# Reshaping a minibinder against a DUF551 domain-containing protein

The target was a DUF551 domain-containing protein.

Target sequence: MNNIWEAAKKAYKAAWWKTRANKEGQLEYMFVDGVRYAQYWFPVSEELPDTSDCGVSDNVLLKLSVYNKKHKNTYECCIEAYYDSDIEHWHPMLVIDDKNLVLTPIAWRPIDRKITF

Starting binder: GEDLPEDYFQRHSFSFIKNGKRYDFLVDILYDTEEGETYIRVARIKDGEYVPVMEEEVKPPKISSEVMNIAFLLAMELIEELN

Modelled complex:
Amino acid sequence: MNNIWEAAKKAYKAAWWKTRANKEGQLEYMFVDGVRYAQYWFPVSEELPDTSDCGVSDNVLLKLSVYNKKHKNTYECCIEAYYDSDIEHWHPMLVIDDKNLVLTPIAWRPIDRKITF
Amino acid sequence: GEDLPEDYFQRHSFSFIKNGKRYDFLVDILYDTEEGETYIRVARIKDGEYVPVMEEEVKPPKISSEVMNIAFLLAMELIEELN
């Protein structure tokens, strides 16, 4: 097999990938996000996150209204994003370039990544 | 061992709410710069369990916005199927 070494590398990466993907970050993040979801959200029309240090904010949770033209449905979405005050634009970790989606920022809140229980 | 590449890894999450129900998603992206590949994994977190929705290995690599776009659309398709 000419690619036996390449197959072994892929298998090793897949095993490493599975280990890396499974544990601490996914459960801890989702638990933190679940606890924080019920808290107060700052309407984007009333307040924006602090950008005074460098023109962009820290990452925050952003609540979006998502209209999907294909489904003809509106969804509410929460995703990590930051605000850029120089161009007055929200940068979610998604850059949605799909013609069937209309995204409208609604509200945001700080992310507290350190929770002791 | 030691000579295996140190890949570039990103993890993103988002949630949707539809009809009073919350759907949490986790997106993992592993960039293999040596092989020029992108490994993409989308999962739902349901009751603390990692439930795979999609795993895919692609060439050429996709940029993060393309991956997140795929995951976002896939999540809405899944929510439609569950309702």

All structures here were computed rather than measured, so read every effect on binding as a prediction.

## F72D

Carrying F72D, the binder was predicted to attach far less firmly. On the binder's helix, F72 had nestled among target residues V66, C77, L94, I96 and L101. With aspartate there, no reliable binding arrangement emerged, probably because a small, charged group is costly to bury in such a greasy patch.

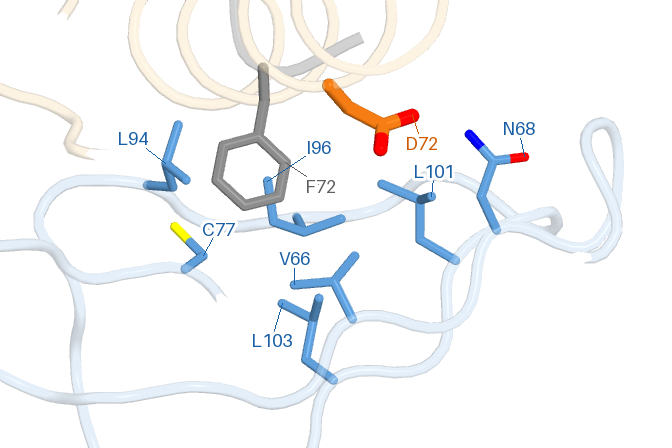
F72D laid onto the earlier design's pose, with the old side chain gray, the new one orange and target residues including V66, C77, L94, I96 and L101 blue. In every panel, a dashed line is a polar contact in that particular model; the text goes by what most predictions agree on, which may be fewer bonds.

## F14S

The predicted status of F14S was sharply diminished affinity versus the running best. F14, on the binder's first strand, had rested against target I79, and the serine variant could not be placed with confidence. Serine was likely too small and polar to cover that isoleucine.

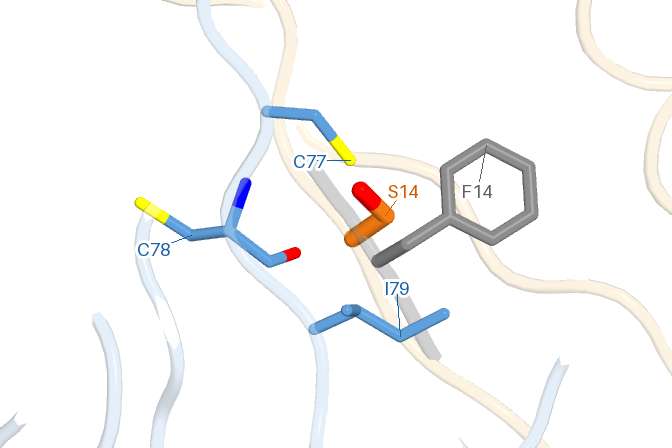
F14S laid onto the earlier design's pose, beside target C77, C78 and I79.

## D28S

Modeling suggested that, upon D28S, the binder retained its affinity. At this second-strand position, serine leaned on target W17 as aspartate had, so the charge seemed dispensable. New contacts elsewhere, including a salt bridge from binder R11 to target E28, brought no clear benefit, and the substitution was not kept.

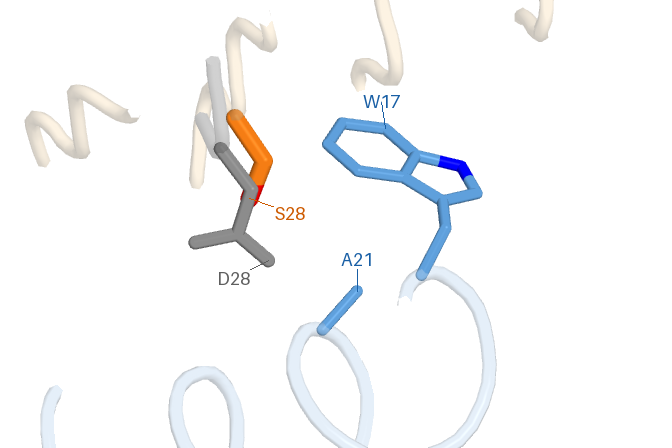
D28S beside target W17 and A21.

## I29V

When I29V was introduced into the running best, computed binding weakened. Both side chains only grazed target W17 from the second strand, so direct contacts did not explain the loss. Trimming a methyl group may have disturbed the binder's own packing; farther away, binder K18 lost its hydrogen bond to the backbone of target T74.

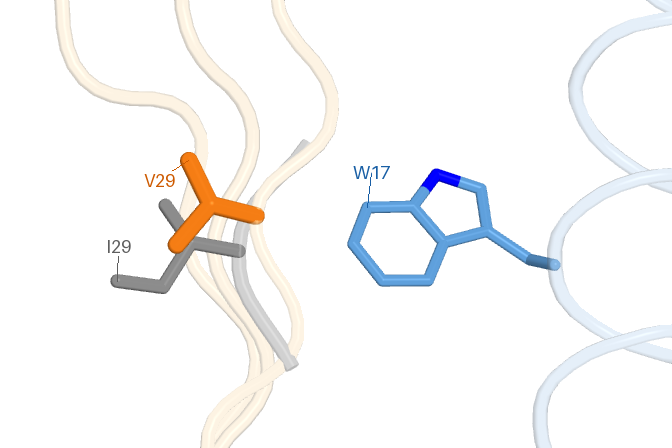
I29V near target W17.

## D28E

The binding outlook for D28E was likely neutral. The longer glutamate gave up aspartate's contact with target W17 and only brushed target R20 and A21. Together with D28S, this suggested a tolerant position, and D28 stayed.

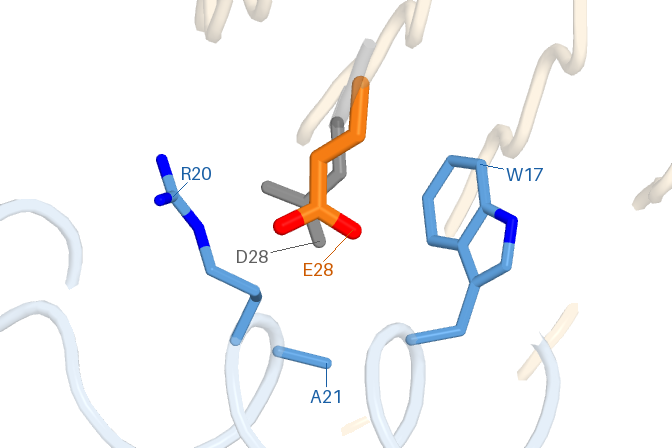
D28E with target W17, R20 and A21.

## R11Y

With R11Y, the binder was expected to hold on about as firmly as before. The first-strand arginine had touched target A21 and Q26 and hydrogen-bonded to the A21 backbone. Tyrosine lay against target R20 instead, apparently an even trade, and was not adopted.

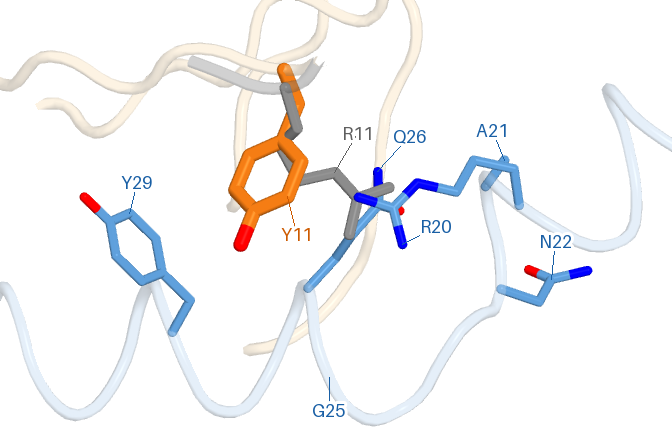
R11Y among target residues including R20, A21 and Q26.

## M68E

For M68E, predicted affinity fell far below that of the running best. The helix residue M68 had pressed against target L94, and the variant found no convincing fit. A carboxylate probably could not replace a flexible, nonpolar side chain against leucine.

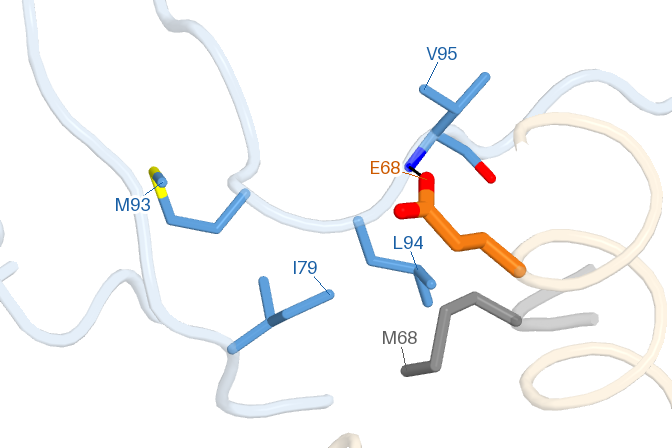
M68E near target I79, M93, L94 and V95.

## F14H

Modeling indicated that F14H cost the binder much of its affinity. Histidine preserved a ring where phenylalanine had met target I79, yet the complex became uncertain, as with serine. The position appeared to need hydrophobic bulk, which a smaller, polar ring could not supply.

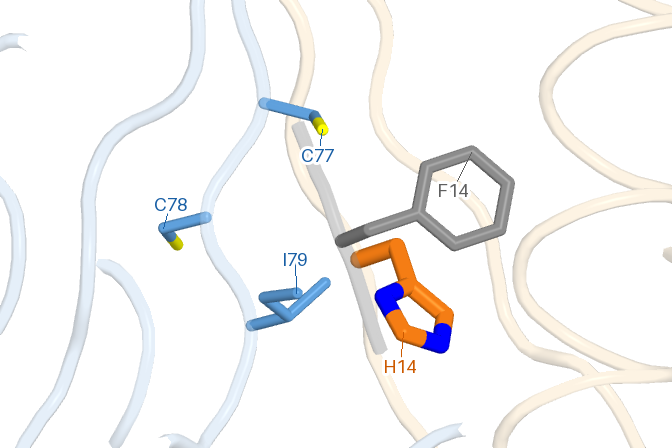
F14H beside target C77, C78 and I79.

## L73N

Introducing L73N left predicted binding essentially unchanged. On the helix, leucine had touched target D98 and L101, whereas asparagine hydrogen-bonded to D98. That bond may have offset the lost packing, although contacts also came and went elsewhere. The running best kept leucine.

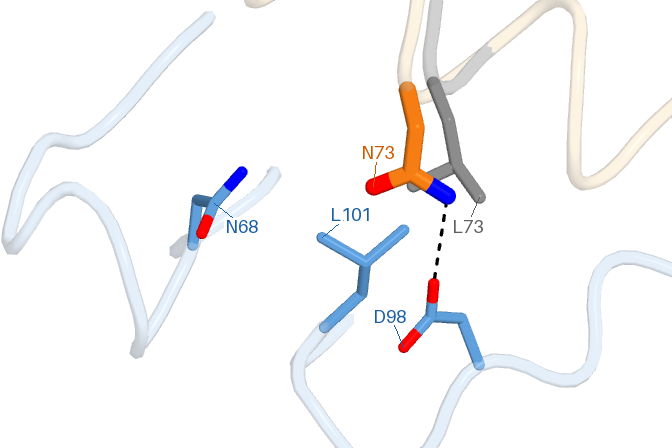
L73N with target N68, D98 and L101.

## N69M

The forecast for N69M was little change in binding. Asparagine, on the helix, had contacted target I96, and methionine also reached target D97 and D98. Those acidic residues probably offered little to a nonpolar side chain, and the variant was set aside.

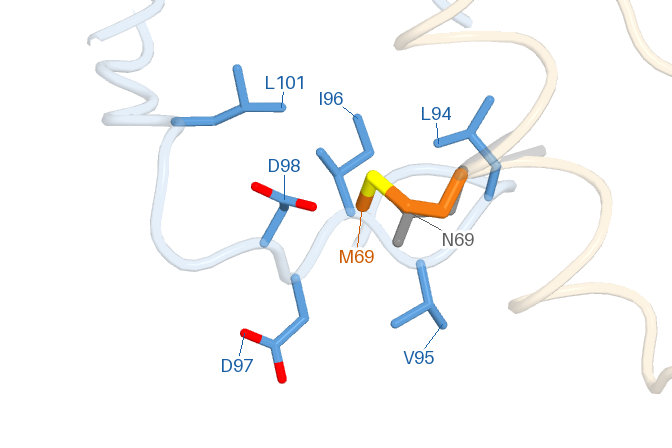
N69M along target residues including I96, D97 and D98.

## N69T

Carrying N69T, the binder was predicted to attach more firmly, and this variant became the running best. Threonine exchanged the contact with target I96 for a hydrogen bond to the backbone of target D97. Nearby, binder F72 shifted from target V66 to I79, binder F16 picked up V66, and binder S64 met target L94.

The compact threonine may have seated the helix better than asparagine or methionine did. The hydrogen bond alone was a doubtful explanation, since asparagine had also formed one in the R11Y variant without an overall gain.

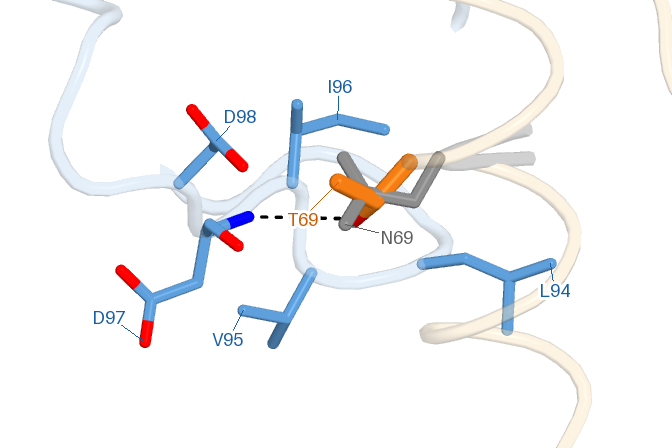
N69T beside the target stretch from L94 to D98.

## Y39L

Under Y39L, computed affinity stayed level with the running best, which now carried T69. Leucine lay against target W17 from the third strand just as tyrosine had, suggesting that neither the ring nor its hydroxyl was essential. The substitution was not carried forward.

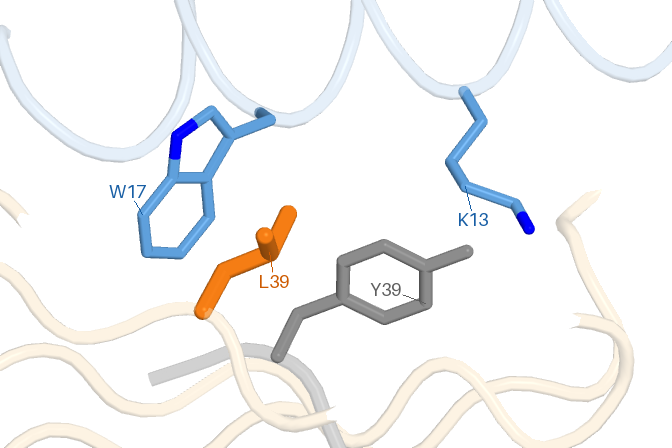
Y39L near target K13 and W17.

## P5V

Modeling suggested that the binder kept its affinity after P5V. Neither residue made a lasting target contact from this loop near the N-terminus, which probably explained the indifference. Proline remained.

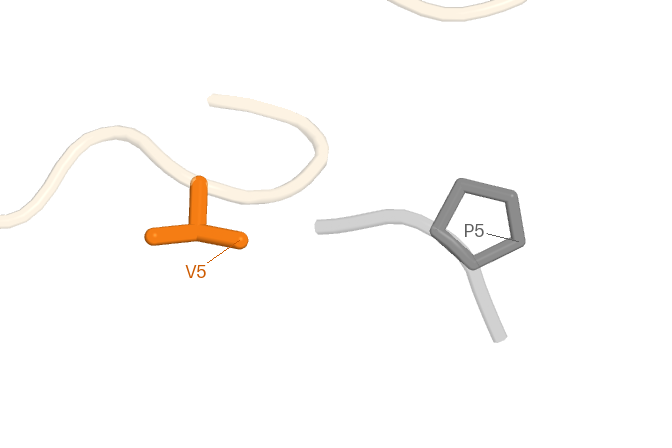
P5V with the old binder laid onto the new pose and no target residue close enough to draw.

## F16H

When F16H entered the running best, predicted binding weakened greatly. From the first strand, F16 had fitted against target V66, Y75 and C77, but the histidine variant had no dependable placement. As at position 14, a polar ring seemed a poor match for a largely nonpolar surface.

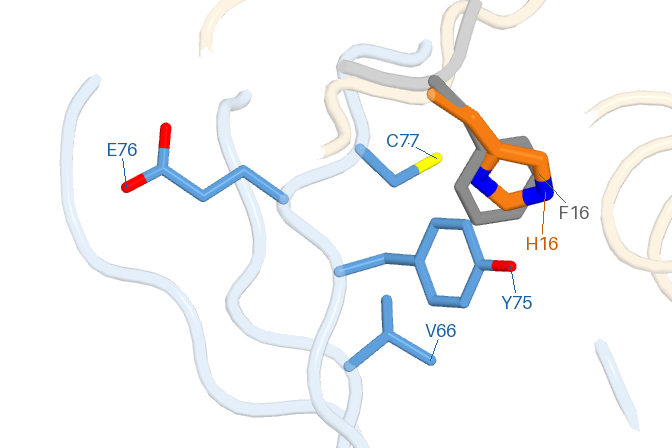
F16H with target V66, Y75, E76 and C77.

## K18E

The predicted binding outlook for K18E was strongly negative. The first-strand lysine had hydrogen-bonded to the backbone of target T74 and lain along target Y75. Glutamate lost that bond and merely skimmed the ring, while binder F16 and M76 both lost touch with target V66. Lysine's long carbon chain and hydrogen-donating tip probably suited this site in ways a shorter acid could not.

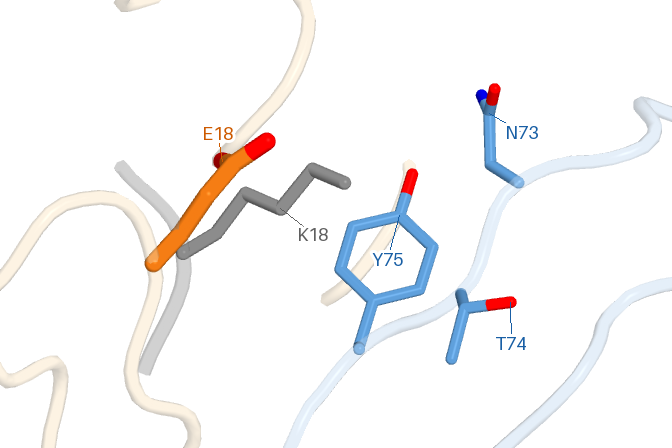
K18E beside target N73, T74 and Y75.

## I79E

With I79E, the binder was expected to grip far less firmly. The binder's I79, late in the helix, had rested on target Y75, and its replacement left the binding geometry unresolved. As with M68E, putting a charge into a nonpolar contact was the likely cause.

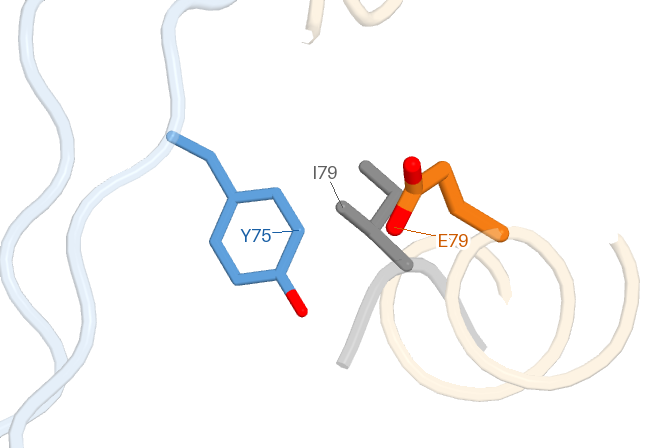
I79E next to target Y75.

## S15I

For S15I, predicted affinity improved over the running best, and the substitution was kept. Both residues made the same backbone-to-backbone hydrogen bond with target C78. The new contacts arose elsewhere: binder I17 against target E76, binder K18 against target N73, and binder M68 against target I96. Isoleucine favors a strand conformation, so it may have steadied the binder's first strand where it paired with the target's.

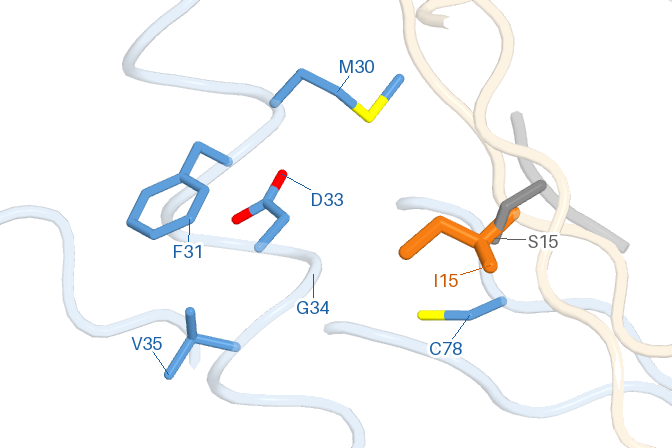
S15I with target residues including M30, F31, G34 and C78.

## The design with N69T+S15I

The best design overall carried N69T+S15I and was predicted to bind far better than the starting binder.

Final binder: GEDLPEDYFQRHSFIFIKNGKRYDFLVDILYDTEEGETYIRVARIKDGEYVPVMEEEVKPPKISSEVMTIAFLLAMELIEELN

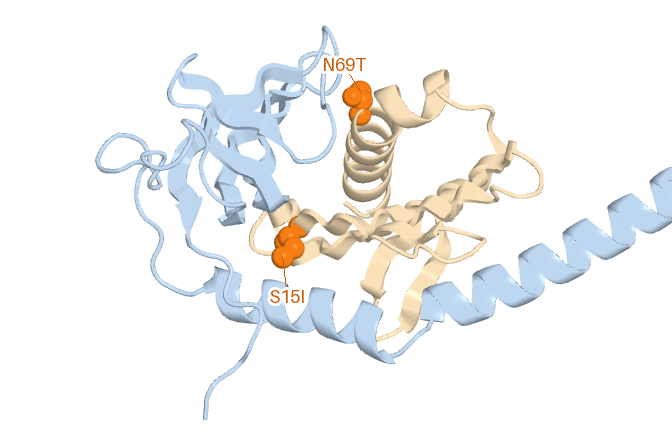
The final complex, with the target pale blue, the binder pale orange and the side chains changed by N69T+S15I as orange spheres.

## What this target wants from a binder

The predictions favored a binder strand that paired with the target's backbone at E76 and C78, through binder positions 17 and 15. Along it, they preferred isoleucine over serine at 15, phenylalanine at 14 and 16 to cover target I79, C77 and Y75, and lysine over glutamate at 18.

On the binder's helix, they favored nonpolar M68 and F72 against the patch around target I79, L94 and I96, along with binder I79 against target Y75. Threonine fared best of the residues tried at binder position 69, beside the backbone of target D97.

Binder positions 5, 11, 28, 39 and 73 tolerated the substitutions tried, without benefit. The predictions argued against acidic side chains at binder positions 18, 68, 72 and 79, polar replacements at 14 and 16, and shortening I29 to valine, even though that residue hardly reached the target.